Antibody Fv design against a PemK/MazF family toxin

The target is a PemK/MazF family toxin from a type II toxin-antitoxin system of Actinomycetota. The site is a patch of strands and loops with a short helical stretch. All structures and binding outcomes here are computed, and none comes from an experiment.

Target sequence, possibly a single domain: MNRGDVCWVELPSEKRRPAVVLTRTEAIPVMRKVTVAFLTGTVRDIPTEVRLGPDDGLPKECVASLDNLRAINRALLSEPIAGLSGPRMHEVCKALAIATGCD

Starting Fv: VH: EVQLVESGGGLVQPGGSLRLSCAASGFDIYDDYMHWVRQAPGKGLEWVAYIYPDSGTTSYADSVKGRFTISADTSKNTAYLQMNSLRAEDTAVYYCARLDVSLWDSGLLALDYWGQGTLVTVSS VL: DIQMTQSPSSLSASVGDRVTITCRASQSVYSLLAWYQQKPGKAPKLLIYSATSLQSGVPSRFSGSRSGTDFTLTISSLQPEDFATYYCQQARFGSKLTFGQGTKVEIK

Computed backbone of the complex, before any changes:
Amino acid sequence: MNRGDVCWVELPSEKRRPAVVLTRTEAIPVMRKVTVAFLTGTVRDIPTEVRLGPDDGLPKECVASLDNLRAINRALLSEPIAGLSGPRMHEVCKALAIATGCD
Amino acid sequence: EVQLVESGGGLVQPGGSLRLSCAASGFDIYDDYMHWVRQAPGKGLEWVAYIYPDSGTTSYADSVKGRFTISADTSKNTAYLQMNSLRAEDTAVYYCARLDVSLWDSGLLALDYWGQGTLVTVSS
Amino acid sequence: DIQMTQSPSSLSASVGDRVTITCRASQSVYSLLAWYQQKPGKAPKLLIYSATSLQSGVPSRFSGSRSGTDFTLTISSLQPEDFATYYCQQARFGSKLTFGQGTKVEIK
Repeated sequence: MNRGDVCWVELPSEKRRPAVVLTRTEAIPVMRKVTVAFLTGTVRDIPTEVRLGPDDGLPKECVASLDNLRAINRALLSEPIAGLSGPRMHEVCKALAIATGCD
Repeated sequence: EVQLVESGGGLVQPGGSLRLSCAASGFDIYDDYMHWVRQAPGKGLEWVAYIYPDSGTTSYADSVKGRFTISADTSKNTAYLQMNSLRAEDTAVYYCARLDVSLWDSGLLALDYWGQGTLVTVSS
Repeated sequence: DIQMTQSPSSLSASVGDRVTITCRASQSVYSLLAWYQQKPGKAPKLLIYSATSLQSGVPSRFSGSRSGTDFTLTISSLQPEDFATYYCQQARFGSKLTFGQGTKVEIK
């Protein structure tokens, strides 16, 4: 499991949801929880969203929503279905800075 | 109930053309990837082409690129495979299959429904 | 293109045997690997999706596993209805899908 992986998150009493891993790769093996940003098909076209699609290895167009962060128990993350490139993760970081007021 | 029904197979001479149809029911082909997969007699499965009607994106196996064209008519909920310049090695049963790409519900990201197949025979 | 190397091409087994079939991808397909069963004269049937997830209605004696680019289908106790040909297939989104060559499971 690496930073930038897209995995399913299986939460109790919720439908599974795709999310991108934000936690730095080196920390993942020693942490119980991993920080993720959820993906959504509902596009609001705001600066805290990053548009993703087939060029990112995803089956259709969607967005990573940096306003929708959660720390998730590592055991609830699936094997990855895709991985975002370095340039795409840079865009995610820019959206995260906006979402957290760190820009 | 999801169903896929292929039609349009038959006997054709080398260099000829055929158009296969895949009529879908129980889902909207606009929302999923539609695939053609073929199987020559006694051989394994070979992927041929897909279309994602939402974006119009298509992809082809190298063995058919330039000769085959996949298309979709979402108003008829039907995918098509236009096969031109047919060769003996194109002889196969042609299956239509759906790749379920729903990310938020029950999407399998796999070919979960297949048609019965339609036979194409290319012989002089 | 991503090549799928499936082995063995055929095997003979008795009812009750544990059967293992492998596929190796030439590059990463993440977890986007499916296993299909095909009986003579029939369309393929999905068994396993996302490398390890069992399709609805498929018996629990079927299981899938992944280690990097190596994938395994296991039938824990072979039944008479399991004599068929099995295919792996990768579906990494981008341009092309590929199948393994198939494994024919025959009665010993």

Numbering is sequential along each chain. Antibody residues are marked VH or VL, and unmarked residues belong to the target. At the start, the third VH loop lies across W8, K15, R16, P18 and L39 to G41, the first VL loop covers E79 to G83, and both chains meet at P59. Each candidate is made from the best design so far, the incumbent, and compared with it.

The first candidate is VH L103D+L109R. Both leucines rest against W8 and P59, and VH L109 also reaches I81. Computed binding goes down sharply, and the model cannot place the antibody reliably. Two charges probably suit this nonpolar surface poorly.

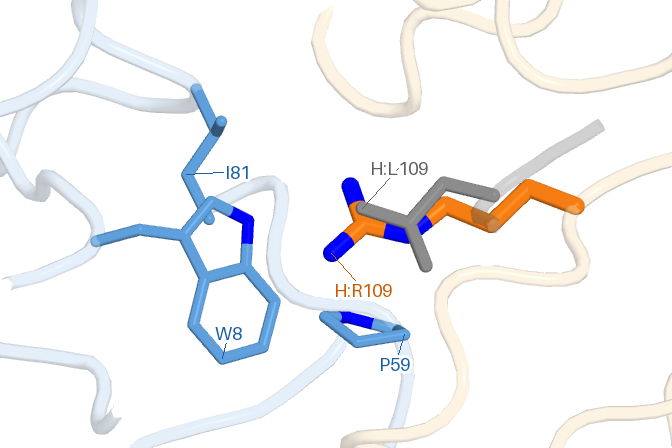
VH L109R near W8, P59 and I81, with the old side chain gray, the new one orange and target residues blue. Throughout, dashed lines are the polar contacts of just the one model drawn; the text follows the consensus of the predictions, so the two can differ.

VH Y33F+L109Y changes the same VH L109 and a tyrosine that touches P59 and hydrogen-bonds to its backbone. It is predicted to bind worse, again with an uncertain placement. Phenylalanine lacks the hydroxyl for that bond, and tyrosine may be bulky for the leucine's space.

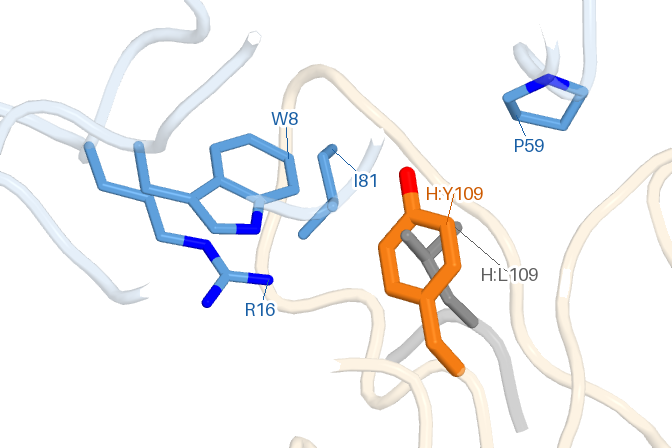
VH L109Y beside W8, R16, P59 and I81.

In VL Y30W+F93Y, the original tyrosine lies along P80 to G83 and the phenylalanine along G57 to P59. The result is a large predicted loss. No dependable complex emerges, so it is only a guess that the larger side chains fit badly.

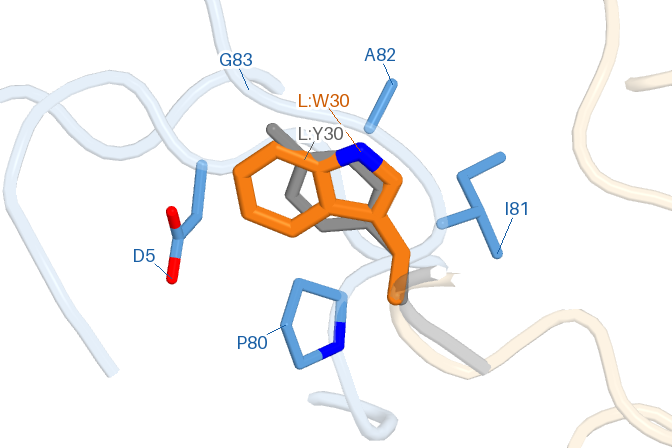
VL Y30W with D5 and P80 to G83.

VH T57R+D105H replaces a threonine with no lasting target contact and an aspartate that forms a salt bridge with K15. Computed binding goes up, and this becomes the incumbent. VH R57 meets P54 and pairs with D55, while VH H105 lies against K15 and hydrogen-bonds to R16 through its backbone. Together these contacts appear to outweigh the lost salt bridge.

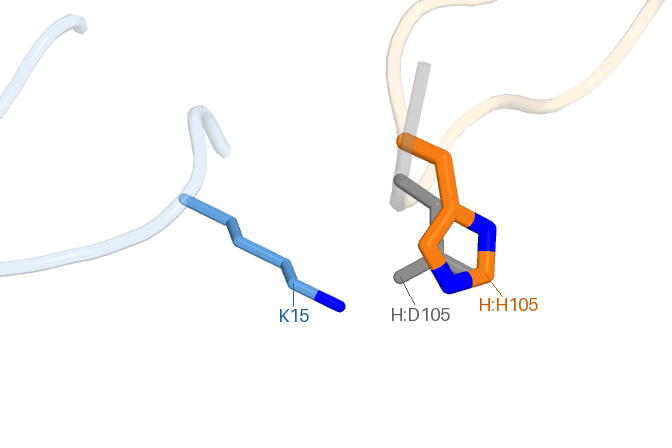
VH D105H next to K15.

VH R57Y+VL L32V alters that arginine at P54 and D55, along with a leucine touching I81. The candidate is predicted to bind worse. VL V32 still reaches I81, but VH Y57 makes no consistent contact, so losing the charge pair is a likely cause.

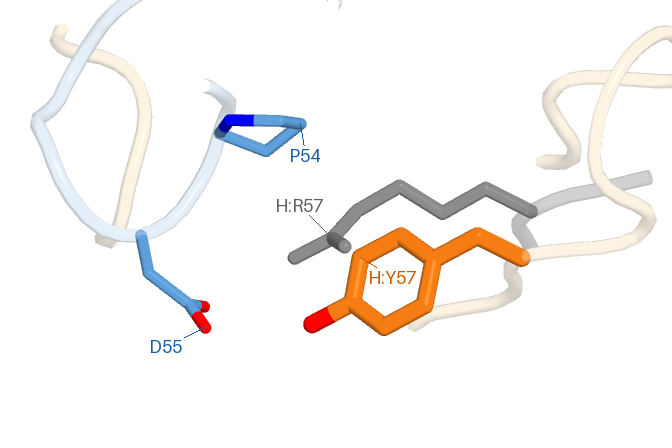
VH R57Y near P54 and D55.

VH Y33I+VL Y30S replaces the tyrosines at P59 and at P80 to G83. A predicted loss follows. VH I33 only grazes P59, and VL S30 retains just I81. VH Y52 trades K60 for P54 and a hydrogen bond to the P59 backbone, but this apparently cannot make up for the two rings.

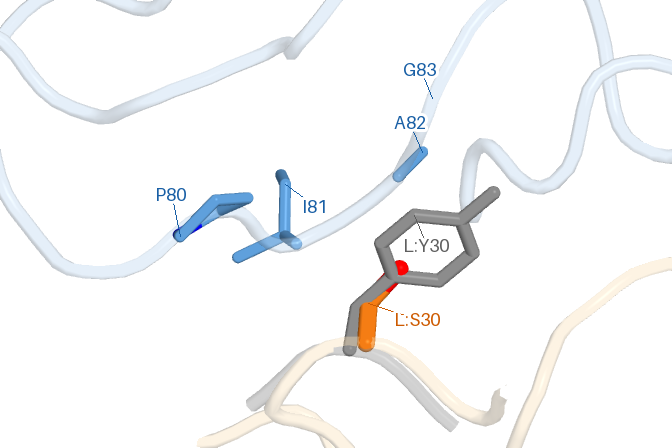
VL Y30S alongside P80 to G83.

Next is VH L103F+VL Y30P. In the incumbent, the leucine touches W8, P59 and K60, and the tyrosine spans P80 to G83. Computed binding falls steeply. VH F103 keeps W8 and P59 and adds P18 and I81, but VL P30 holds only I81 and A82. VL S31 loses a hydrogen bond to P80 and VL R66 its salt bridge with E79, suggesting that proline disturbs the surrounding loop.

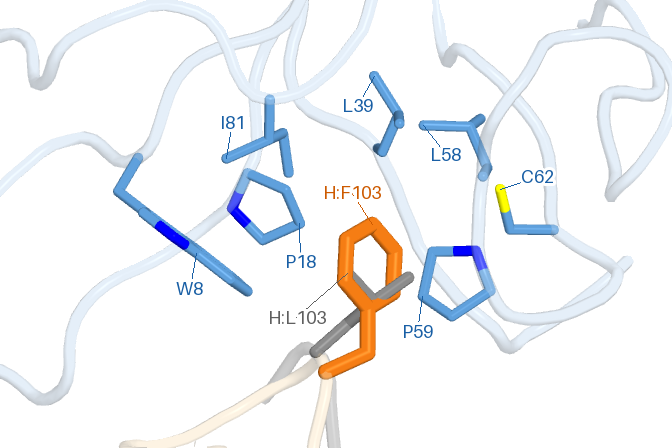
VH L103F among W8, P18, L39, L58, P59, C62 and I81.

VH Y33I+VL F93Y changes two rings that contact P59, the second also touching G57 and L58. It is predicted to bind much worse. VH I33 again hardly reaches P59, while VL Y93 keeps the phenylalanine's partners. This fares worse than the other VH Y33I candidate, hinting that the added hydroxyl is costly, though the contacts do not show why.

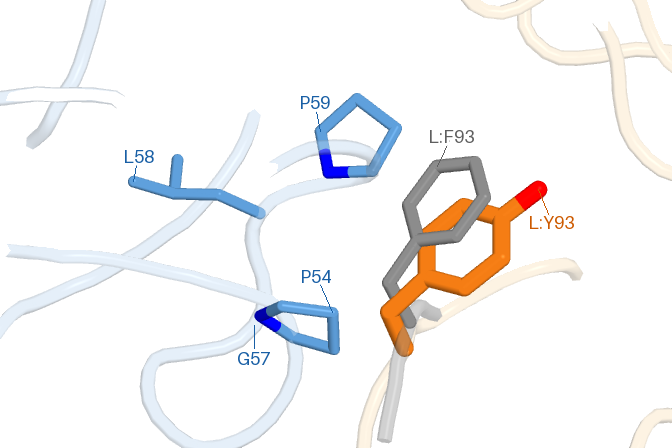
VL F93Y with P54 and G57 to P59.

VH L103T+L109Y replaces the leucine at W8, P59 and K60 and the one now touching P59 and I81. Computed binding goes down. VH T103 merely brushes K60, and VH Y109 meets W8 and P59 but not I81. Nearby loop residues gain hydrogen bonds, which seem not to repay the lost nonpolar contact.

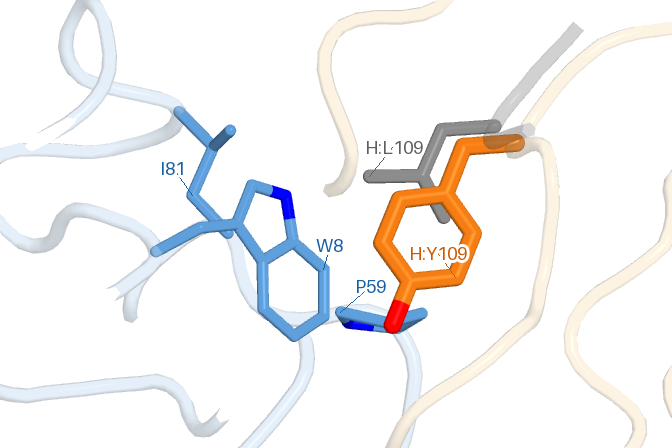
VH L109Y near W8, P59 and I81.

In VH Y52F+VL S31I, the tyrosine rests on K60, and the serine touches E79 and hydrogen-bonds to the P80 backbone. This brings a predicted gain, and both mutations are kept. VH F52 stays on K60. VL I31 gives up the side-chain hydrogen bond, keeps the backbone one and adds I81, while VL G94 gains a backbone bond to P54. Extra nonpolar contact at I81 plausibly helps, although neither mutation is tested alone.

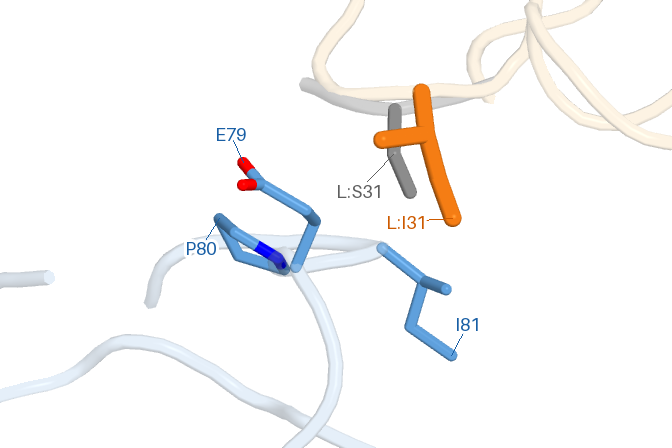
VL S31I beside E79, P80 and I81.

VH L103Y+VL Y30V changes a leucine currently at P59 and K60, and the tyrosine along P80 to G83, which now also hydrogen-bonds to the G83 backbone. The predicted loss is large. VH Y103 has no stable partner, and VL V30 loses G83 altogether. Valine is probably too short to cover this stretch.

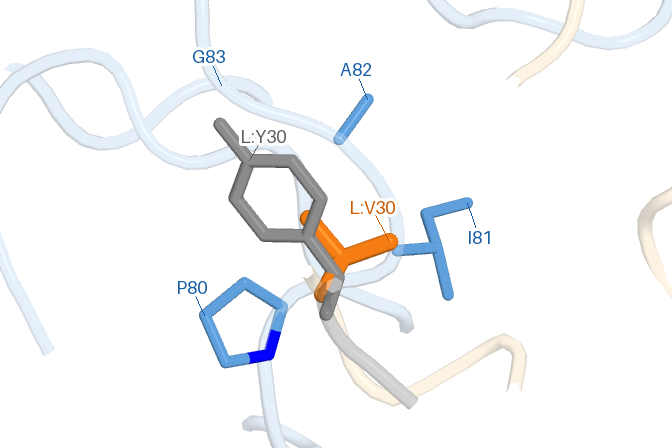
VL Y30V with P80 to G83.

VH H105Y+VL F93L replaces the histidine at K15 and R16 and the phenylalanine over G57 to P59. It is predicted to bind far worse. VH Y105 keeps K15 without the bond to R16, and VL L93 touches only P59. A flat ring may cover this loop better than a branched side chain.

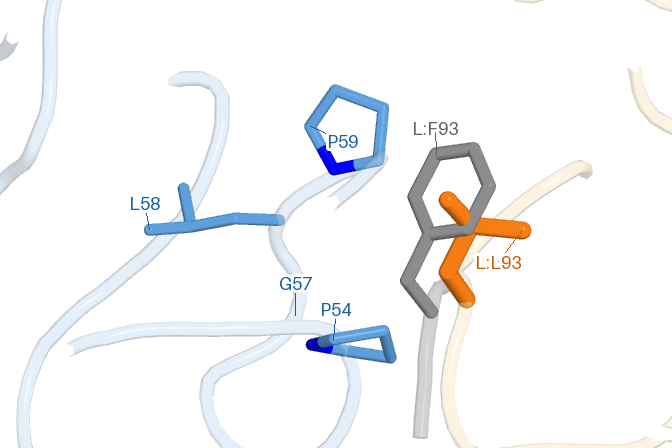
VL F93L near P54 and G57 to P59.

In VH S106V+VL G94R, the serine just skims R16, and the glycine shares a backbone hydrogen bond with P54. Computed binding drops heavily, leaving no trustworthy model of the complex. Arginine may crowd the site or prevent a turn that glycine allows, but the valine could also contribute.

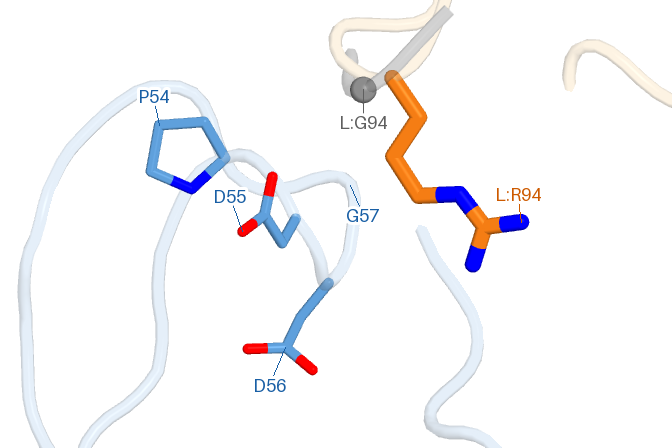
VL G94R near P54 to G57.

VH H105D+VL G94P changes the histidine at K15 and R16 and the glycine bonded to P54. This is another large predicted loss with no reliable placement. The starting design accommodates VH D105, so suspicion falls more on proline, which restricts the backbone and has no amide hydrogen to donate.

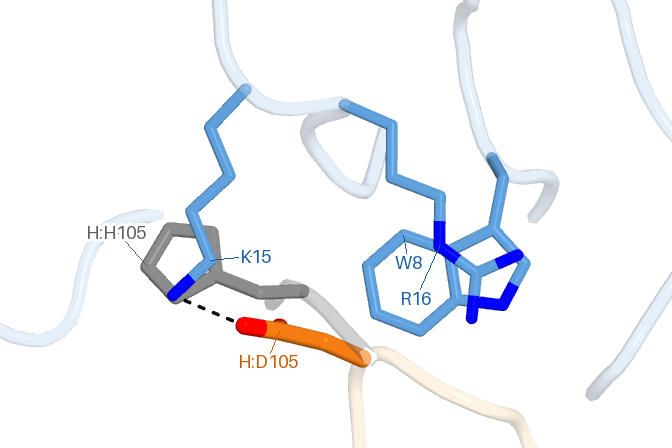
VH H105D with W8, K15 and R16.

VH W104F+G107P alters a tryptophan set among P18, L39, T40, G41 and C62, and a glycine whose backbone bonds to R16. The candidate is predicted to bind much worse. VH F104 no longer reaches C62, and VH P107 touches W8 instead of R16. VH H105 loses its bond to R16 too, suggesting that proline reshapes the loop.

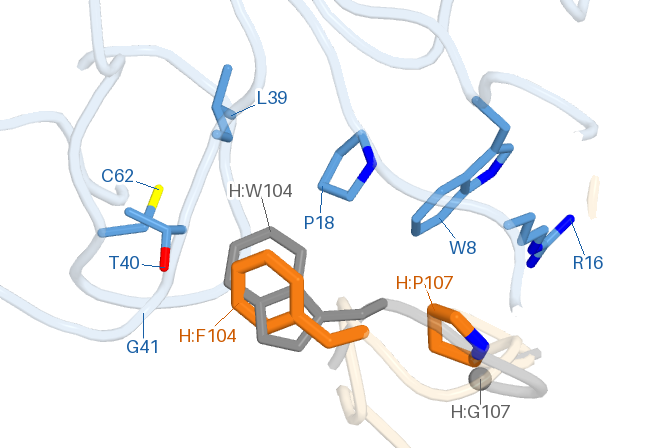
VH W104F+G107P among W8, R16, P18, L39 to G41 and C62.

VL S95Q+L97P changes two residues of the third VL loop that have no persistent target contact. Computed binding goes up, making this the incumbent. Neither new residue engages the target, so contacts do not explain the gain. The pair might steady the loop carrying VL F93 and G94.

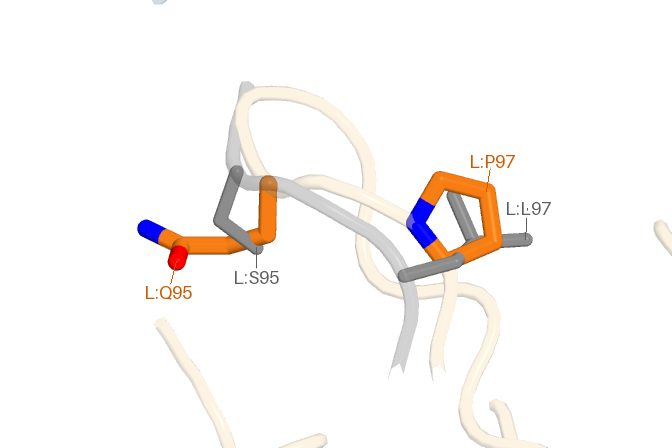
VL S95Q+L97P, with no target residue close enough to draw.

In VL L32M+T52S, the leucine touches I81 and the threonine has no regular partner. The candidate is predicted to bind better and is carried forward. VL M32 still meets I81, and VL S52 remains uninvolved. Flexible methionine may fit more comfortably, but the unchanged contacts leave the reason open.

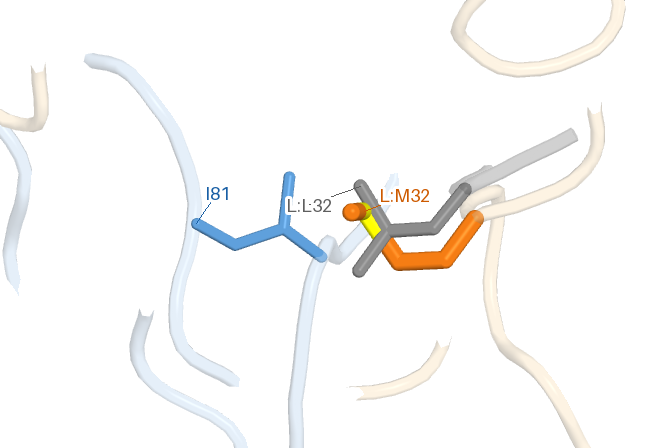
VL L32M next to I81.

VH S102Q+W104I replaces a serine that lightly touches W8 and R16, and the tryptophan among P18, L39 to G41 and C62. Computed binding goes down. VH Q102 only brushes W8, and VH I104 makes faint contact with R16 to P18 and G41. Isoleucine probably leaves much of the tryptophan's space empty.

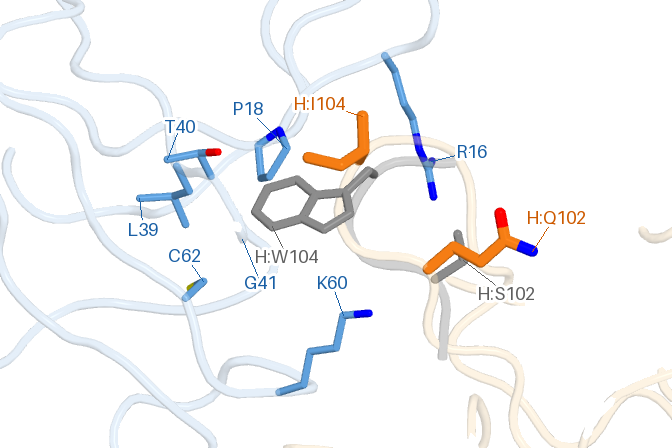
VH S102Q+W104I with R16, P18, L39 to G41, K60 and C62.

The best design carries VH Y52F+T57R+D105H and VL S31I+L32M+T52S+S95Q+L97P. It is predicted to bind far better than the start, with a confidently modelled interface.

Final Fv: VH: EVQLVESGGGLVQPGGSLRLSCAASGFDIYDDYMHWVRQAPGKGLEWVAYIFPDSGRTSYADSVKGRFTISADTSKNTAYLQMNSLRAEDTAVYYCARLDVSLWHSGLLALDYWGQGTLVTVSS VL: DIQMTQSPSSLSASVGDRVTITCRASQSVYIMLAWYQQKPGKAPKLLIYSASSLQSGVPSRFSGSRSGTDFTLTISSLQPEDFATYYCQQARFGQKPTFGQGTKVEIK

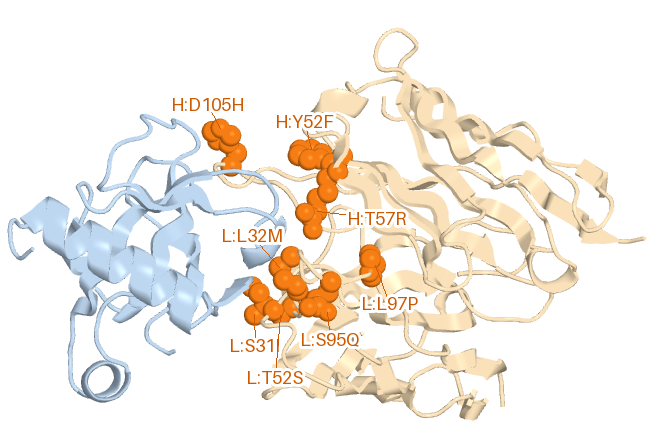
The final complex, with the target pale blue, the antibody pale orange and side chains that differ from the start as orange spheres.

Because mutations come in pairs, preferences at single positions are inferences. The predictions favor nonpolar cover around P59 from VH V101, L103 and L109 and VL F93, with VH Y33 bonding to its backbone and VH F52 against K60. They favor tryptophan at VH 104 for the surface from P18 to C62, tyrosine at VL 30 along P80 to G83, and nonpolar side chains such as VL I31 and M32 at I81. The favored polar partners are VH R57 for D55, VL R66 for E79 and VH H105 at K15 and R16, with glycines at VH 107 and VL 94 making backbone bonds.

The predictions argue against charges in place of the central leucines, against shrinking VH Y33, VH W104, VL Y30 or VL F93, and against enlarging the two VL rings. Proline is disfavored at VL 30 and at the two bonding glycines, but appears acceptable at VL 97, where it has no direct role in the interface.